Client: The target is the phage tail assembly chaperone protein (E, or 41 or 14) from Roseomonas.

Target sequence: MHDDDAILDVDVIEEIPPKRINFPAIEFAGKKYDRLVLRSPTAQALDEAEAKSVQSTSIAGAVHLIHRVSGLPLGVCLQLDPRVLHLAGAYFERFTPPAPKAGGDA

Starting nanobody: QVQLVESGGGLVQAGGSLRLSCAASGSILIIHIGGWYRQAPGKQRELVATILSDGSTYYADSVKGRFTISRDNAKNTVYLQMNSLKPEDTAVYYCRHLINYRGELDYYWGQGTQVTVSS

The two are predicted to dock like this:
């Protein structure tokens, strides 16, 4: 008797393009910054940002996540316009899983 | 609506100390990011220090170890303790806070306070 397992239902994750956000120049450490590029966050970066949001505010979480995925210095991220924070948040929502079912958590 | 008022500036000899205060006046508000900036004549305004609502801080390299930012949420006031002052610290110091006021999140600026460090 021979059993074969076949994988008949396959999901493919398509790449989400990076997002550029332009903003009025921020001077920091002798350099000017007028744009950022957001890329797909890692699970670790998302977890860190969630922890920051719980410890402080959602603003602190957003700043941390932008710092991690854009490569901008933290000092620049702490100066970003709230509208930049909102645009970044909209991009990151594409990577946020649906709320988990509570049945397995205790 | 929301006004930020700096105080504590002045003239001090090199090596001395000053404590700046920035009081936020207005009804119920939340300071998400408290910040101090400075601008020397002929130079661009630069970030000096920030403090988040959980008390975590960030400092420019030029002031790290000499300046301490702190906050008193009951008074809606952010402080900058400046120690070991140098002539290079001479500037107008501005507070700038990211504030949620009545559901709107925006930056607010103080009018500035002069700090002059003589050699």
């Amino acid at each position: 008797m021979h059993d074969d397992d076949a994988i008949l239902d396959v999901d493919v994750i398509e790449e989400i393009p990076p997002k550029r956000i332009n903003f009025p120049a921020i001077e920091f450490a002798g350099k000017k910054y007028d744009r950022l590029v957001l890329r797909s966050p890692t699970a670790q970066a998302l977890d860190e940002a969630e922890a920051k949001s719980v410890q402080s505010t959602s603003i602190a979480g957003a700043v941390h996540l932008i710092h991690r995925v854009s490569g901008l210095p933290l000092g620049v991220c702490l100066q970003l316009d709230p509208r930049v924070l909102h645009l970044a948040g909209a991009y990151f929502e594409r990577f946020t899983p649906p709320a988990p079912k509570a049945g397995g958590d205790a | 609506q929301v006004q930020l008022v700096e105080s504590g500036g002045g003239l001090v000899q090199a090596g001395g100390s000053l404590r700046l205060s920035c009081a936020a006046s207005g009804s119920i508000l939340i300071i998400h990011i408290g910040g101090w900036y400075r601008q020397a004549p002929g130079k661009q305004r630069e970030l000096v220090a920030t403090i988040l609502s959980d008390g975590s801080t960030y400092y420019a390299d030029s002031v790290k170890g000499r300046f301490t930012i702190s906050r008193d949420n009951a008074k809606n006031t952010v402080y900058l303790q400046m120690n070991s002052l140098k002539p290079e610290d001479t500037a107008v110091y501005y507070c700038r806070h990211l504030i949620n006021y009545r559901g709107e999140l925006d930056y607010y600026w103080g009018q500035g306070t002069q700090v002059t460090v003589s050699s």

Consultant: Every structure and outcome discussed here comes from prediction, not from measurement.

Client: What does Y58→S do in the binder's CDR2?

Consultant: It is predicted to weaken binding greatly. The tyrosine lies against target F28, G75 and L78, and with serine no reliable complex emerges. Serine is probably too small and polar to cover that hydrophobic patch.

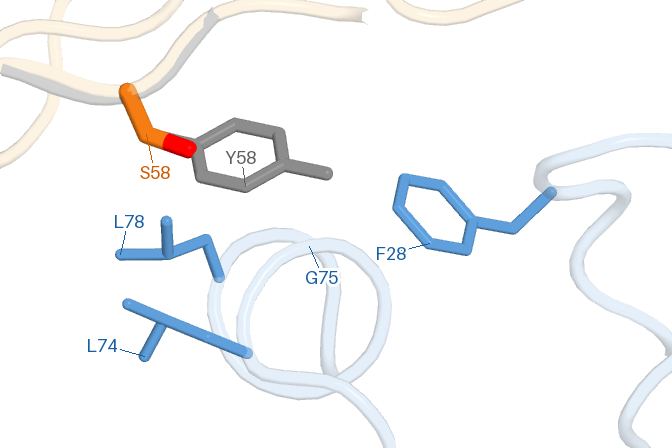
Y58→S overlaid on the parent's pose, with the old side chain gray, the new one orange and target F28, L74, G75 and L78 blue. The close-ups each come from a single predicted structure, whose polar contacts are dashed; only those that persist from model to model count as bonds in the text.

Client: And Y107→D, in CDR3?

Consultant: That scores far below the parent. Y107 hydrogen-bonds to the backbone of target L78 and L80 and rests against Q79, L80 and P82. Aspartate leaves the binder's placement uncertain, plausibly because it has less reach and brings a negative charge toward backbone carbonyls.

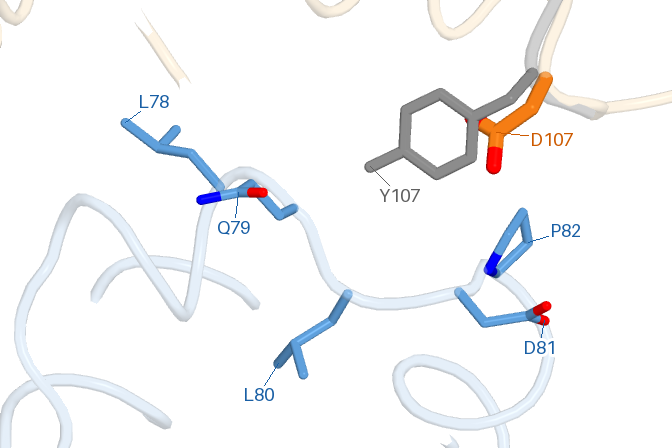
Y107→D beside target L78 through P82.

Client: How about S53→F in CDR2, with Y58→S and Y107→F?

Consultant: Together they are expected to hurt badly. The side chains that hydrogen-bond to target S56 and the L78 and L80 backbone lose their hydroxyls, and no dependable pose results. Y58→S is damaging alone, so the other edits cannot be judged here.

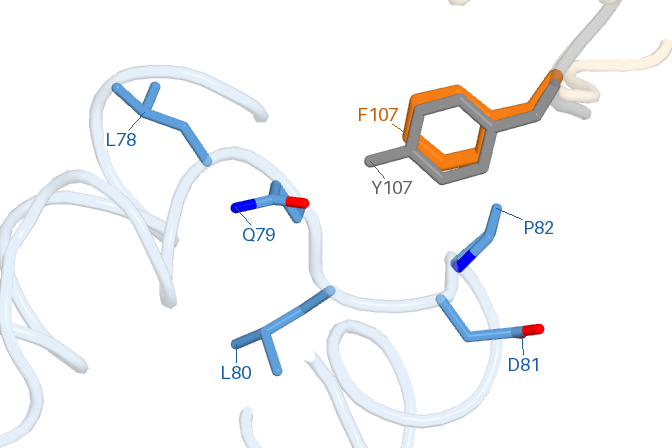
Y107→F overlaid on the parent's pose, near target L78 through P82.

Client: Suppose CDR3 takes L98→I, L105→E and D106→N.

Consultant: The candidate underperforms severely in silico. In the parent, both leucines touch target P82, L105 also meets target I59, and D106 only grazes P82. The new arrangement is unresolved. Glutamate on that nonpolar surface is a reasonable suspect, though its effect isn't isolated.

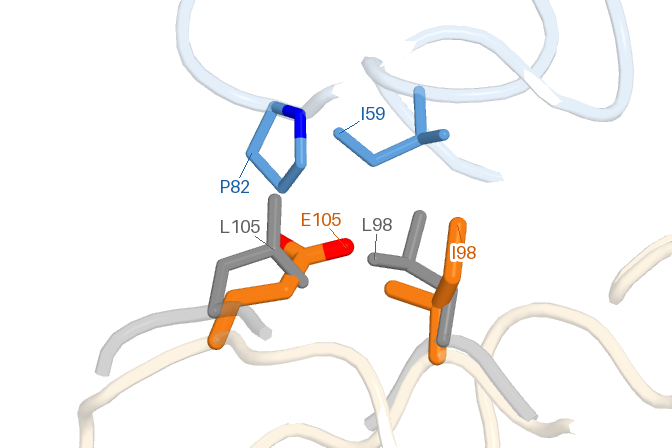
L105→E and L98→I overlaid on the parent's pose, by target I59 and P82.

Client: What about H32→E and I33→V in CDR1, plus R96→S in CDR3?

Consultant: This one is predicted to bind far more weakly, with no trustworthy pose. H32 normally leans on target T57 and I59, I33 also meets I59, and R96 skims Q79. Added charge and a shorter side chain may both spoil the packing around I59.

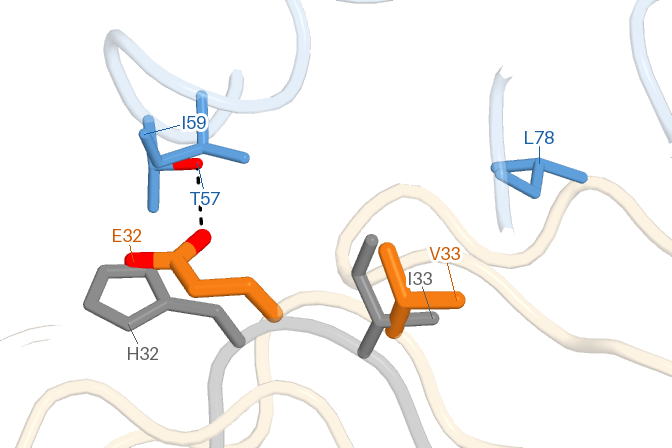
H32→E and I33→V near target T57, I59 and L78.

Client: And Y58→F, R96→T and Y107→L together?

Consultant: They score far below the parent, and the binder finds no settled position. Phenylalanine keeps a ring for the target's F28 patch, whereas leucine cannot reproduce Y107's hydrogen bonds to the target backbone. That points tentatively to position 107, although R96→T could contribute.

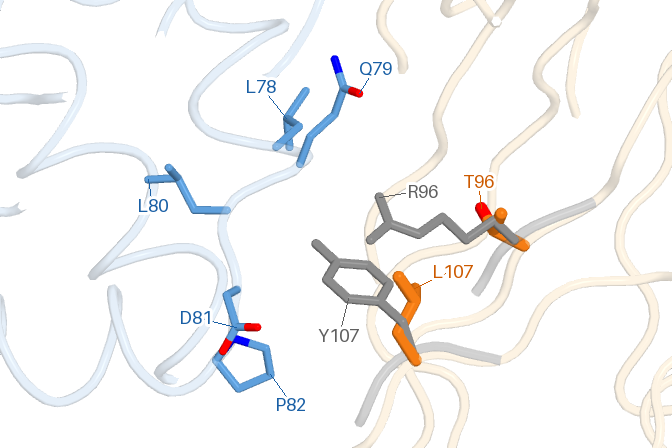
Y107→L and R96→T overlaid on the parent's pose, by target L78 through P82.

Client: What happens with D54→S, in CDR2?

Consultant: Predicted binding weakens sharply. D54 sits against target S56, and the serine version cannot be placed with confidence. That modest contact doesn't explain so large a loss.

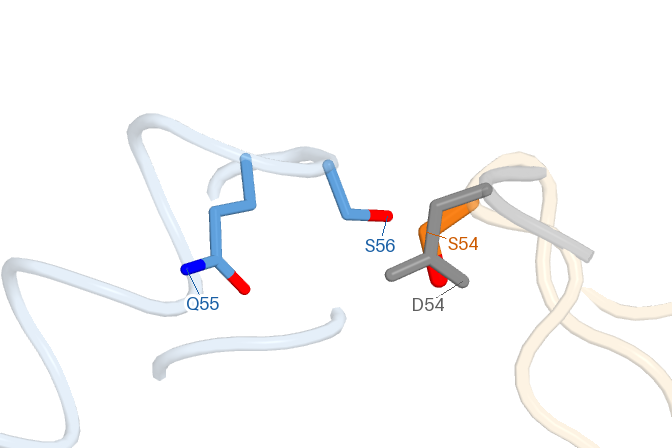
D54→S beside target Q55 and S56.

Client: How does T50→A fare, also in CDR2?

Consultant: It scores above the starting design and becomes the parent. Either side chain only brushes target L78, but binder I33 now packs against L78 and binder L52 against target A60. The smaller residue may let its neighbours settle closer.

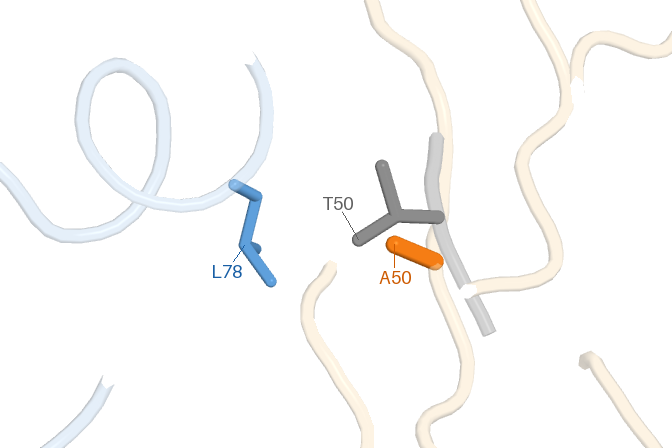
T50→A next to target L78.

Client: On that parent, what does L98→W do in CDR3?

Consultant: It is expected to hurt a great deal. Leucine fits against target P82, while tryptophan yields no credible complex. The large indole probably needs more room than this spot offers.

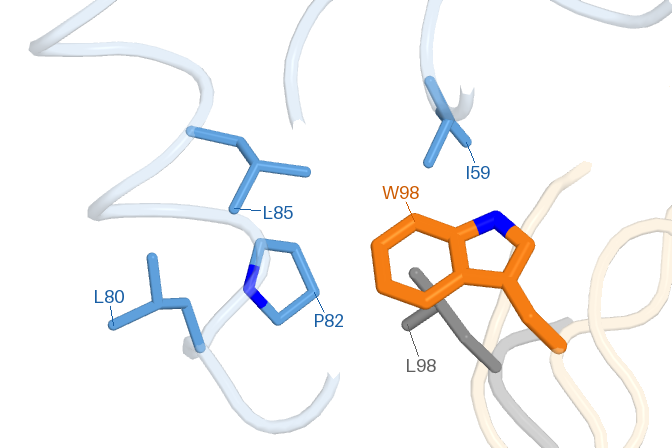
L98→W among target I59, L80, P82 and L85.

Client: And L52→K, in CDR2?

Consultant: That candidate scores far below the parent. The leucine contacts target A60 and L78, and with lysine the docking becomes uncertain. Those nonpolar partners would presumably do little to compensate for burying a charge.

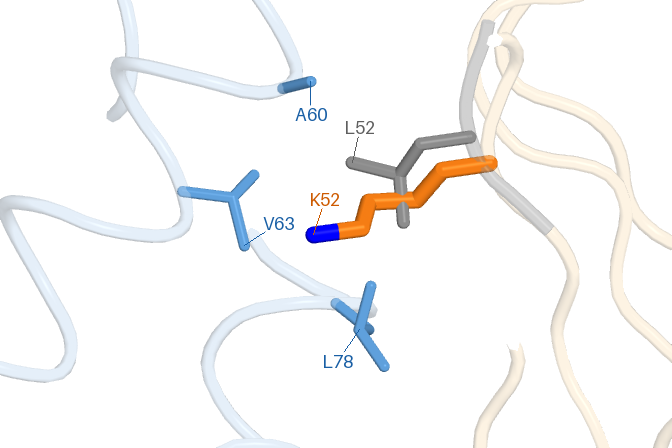
L52→K near target A60, V63 and L78.

Client: What about S53→F by itself?

Consultant: It is predicted to strengthen binding and is carried forward with A50. In the parent, serine only grazes target S56 and T57, whereas phenylalanine rests against T57. Binder D54 also gains contact with target Q55, while binder L52 eases away from A60 and L78. The ring's broader surface seems to repay that shift in the loop.

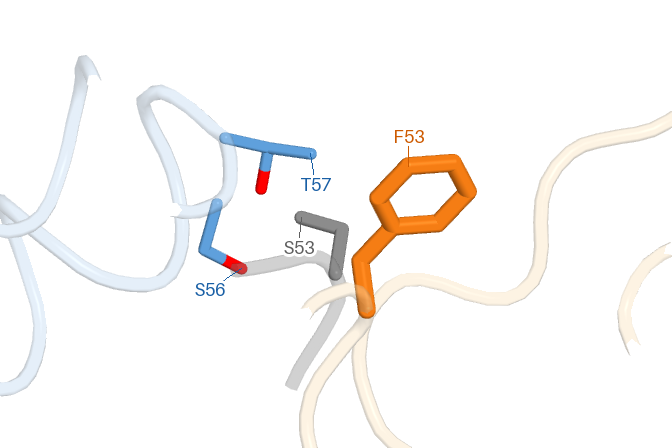
S53→F beside target S56 and T57.

Client: How does Y58→N compare?

Consultant: It underperforms the parent in silico. Asparagine keeps contact with target L78 but gives up F28 and G75. Binder L52 returns to L78, which apparently cannot make up for the missing ring.

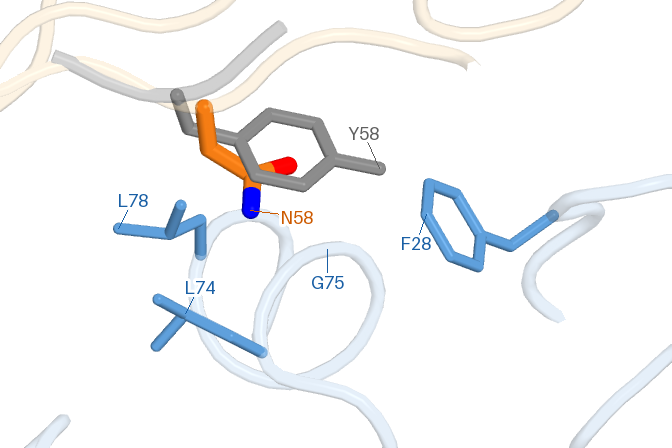
Y58→N facing target F28, L74, G75 and L78.

Client: Suppose Y58→M comes with I33→V and R96→S.

Consultant: The combination is predicted to bind much more weakly, and its pose is unreliable. Methionine is hydrophobic but lacks the flat face that tyrosine offers target F28, G75 and L78. Valine may also fall short of target I59 and L78, so the blame can't be assigned to one edit.

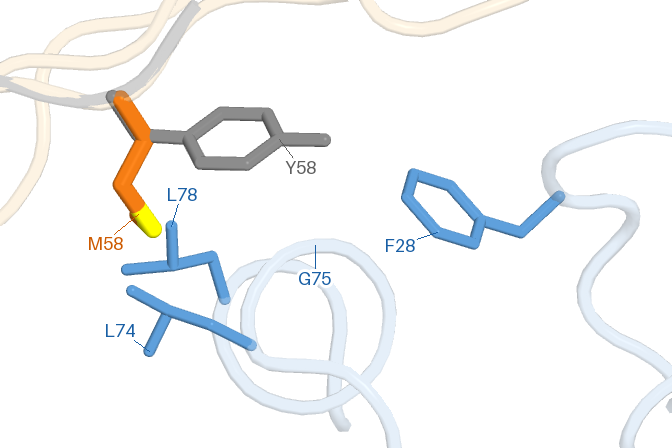
Y58→M overlaid on the parent's pose, by target F28, L74, G75 and L78.

Client: What do A50→T and F53→S do alongside N100→E in CDR3?

Consultant: They score far below the parent. Serine trades the ring's packing against target T57 for a hydrogen bond to target S56. Binder D54 loses both its contact with target Q55 and its backbone hydrogen bond with S56. Position 50 still just brushes target L78, and position 100 has no lasting partner, so losing F53 looks the likeliest cause.

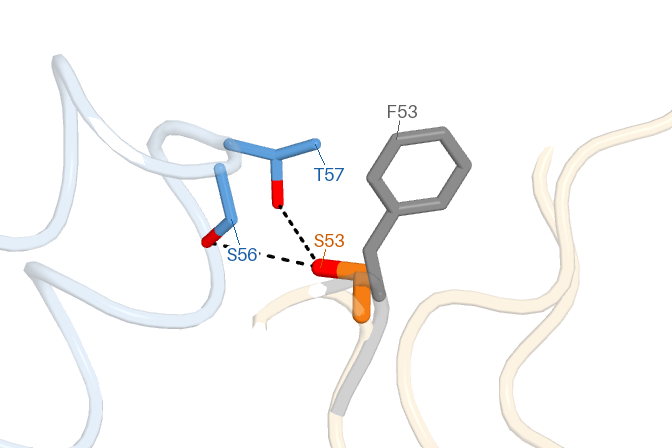
F53→S beside target S56 and T57.

Client: And L52→P, D54→T and Y107→H?

Consultant: These are expected to hurt severely, leaving no clear binding mode. L52 touches the target only lightly, but proline could distort CDR2. Threonine may disturb D54's fit against target Q55 and S56, and histidine may not reach the target backbone as tyrosine does. Their effects can't be separated.

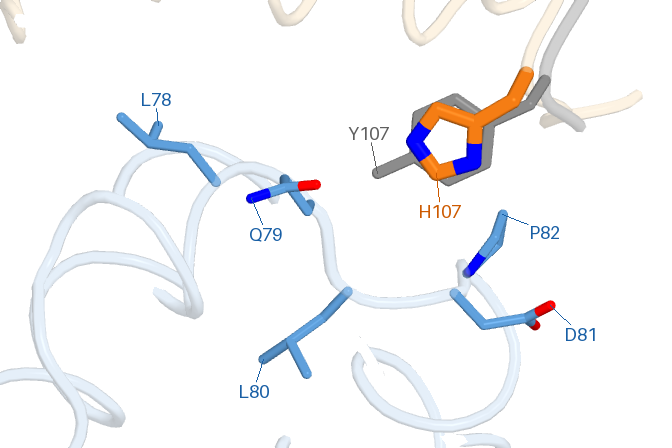
Y107→H near target L78 through P82.

Client: What is the prediction for Y58→R?

Consultant: Binding is predicted to weaken drastically. No convincing pose replaces tyrosine's contacts with target F28, G75 and L78. Arginine is large but also charged and flexible, which suggests that bulk alone doesn't satisfy this patch.

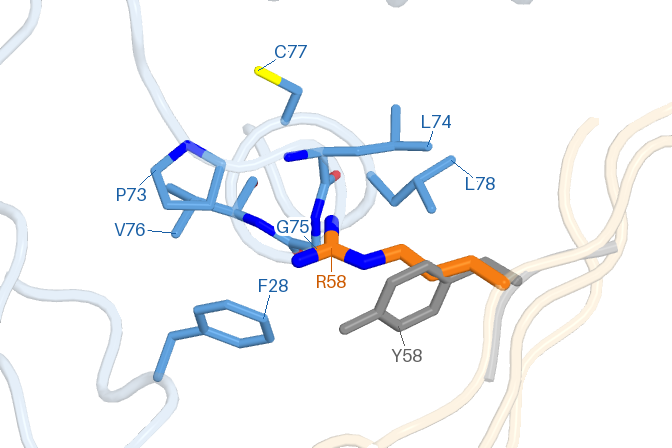
Y58→R overlaid on the parent's pose, near target F28 and P73 through L78.

Client: How about L52→I, Y58→N and L105→P?

Consultant: That candidate underperforms by a wide margin in silico, and its geometry is uncertain. Y58→N is already unfavorable alone. Proline may add to the loss by bending CDR3 and removing leucine's contact with target I59 and P82, while the part played by L52→I is unknown.

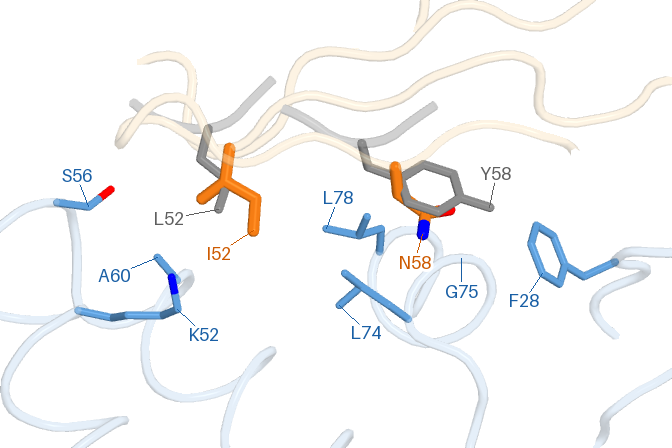
Y58→N and L52→I with target residues including F28, A60, G75 and L78.

Client: And Y58→F on its own?

Consultant: It is predicted to bind more tightly and becomes the parent. Phenylalanine retains target F28, G75 and L78 and adds L74, so the patch seems to prefer a ring without the polar hydroxyl. This also suggests that the earlier Y58→F combination suffers from its other edits, although its parent differs.

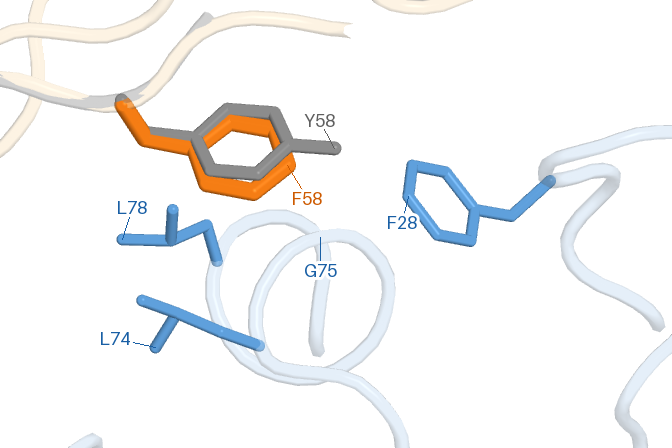
Y58→F facing target F28, L74, G75 and L78.

Client: What happens with A50→T and S56→D in the binder's CDR2, plus N100→E?

Consultant: The candidate outperforms the parent in silico, and all its edits are kept. Binder S56 has no stable partner, but D56 forms a salt bridge with target K52, as binder D54 now does too. T50 still only skims target L78, E100 makes no lasting contact, and binder Y107 loses its packing against target Q79. Charge pairing is the most plausible source of the gain, though S56→D is never tested alone.

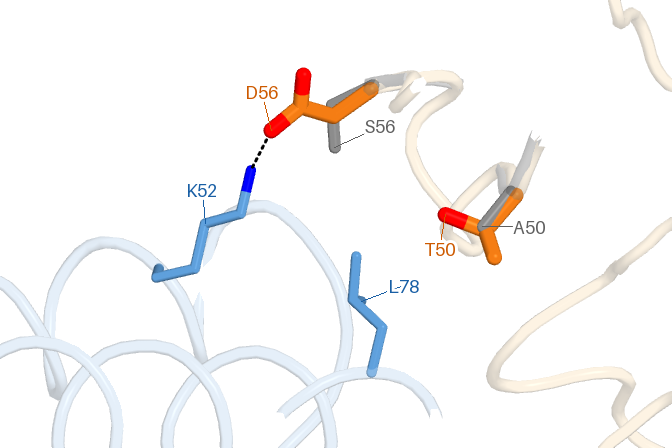
A50→T and S56→D with target K52 and L78.

Client: Which design comes out best overall?

Consultant: That last candidate, which scores far above the start and has a confidently predicted interface. It carries S53→F, S56→D, Y58→F and N100→E, with position 50 back to threonine.

Final sequence: QVQLVESGGGLVQAGGSLRLSCAASGSILIIHIGGWYRQAPGKQRELVATILFDGDTFYADSVKGRFTISRDNAKNTVYLQMNSLKPEDTAVYYCRHLIEYRGELDYYWGQGTQVTVSS

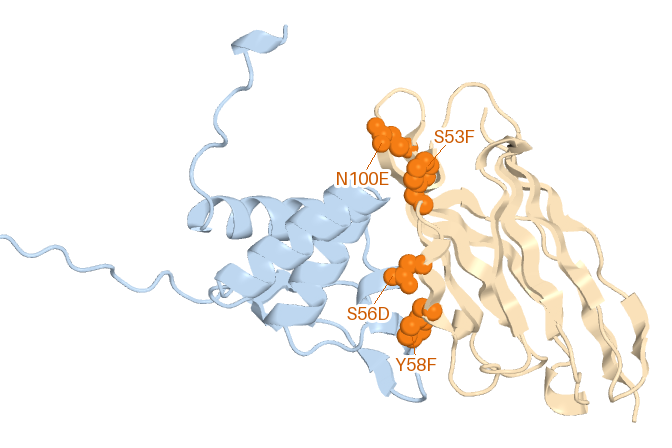
The whole final complex, with the target pale blue, the binder pale orange and side chains that differ from the start as orange spheres.

Client: So what does this target want from a binder?

Consultant: The predictions favor hydrophobic packing supported by well-placed polar contacts. In CDR2, that means an aromatic ring at 58, preferably phenylalanine, over target F28, L74, G75 and L78, and phenylalanine at 53 against target T57. Aspartates at 54 and 56 complement target K52, with D54 also hydrogen-bonding to target Q55 and S56.

In CDR3, they favor tyrosine at 107, which in the final model hydrogen-bonds to the backbone of target Q79 and L80, and leucines at 98 and 105 around target P82. Binder H32 and I33 cover target I59, though they are only edited in combinations. Framework Y37 and L47 meet target Q79, and Q44 meets target E27, but no candidate tests them.

The predictions disfavor small polar or charged residues at binder position 58, aspartate at 107, lysine at 52, tryptophan at 98 and serine at 54. An edit from a poorly scoring combination can still merit its own test, since both S53→F and Y58→F are expected to help when made singly on later parents.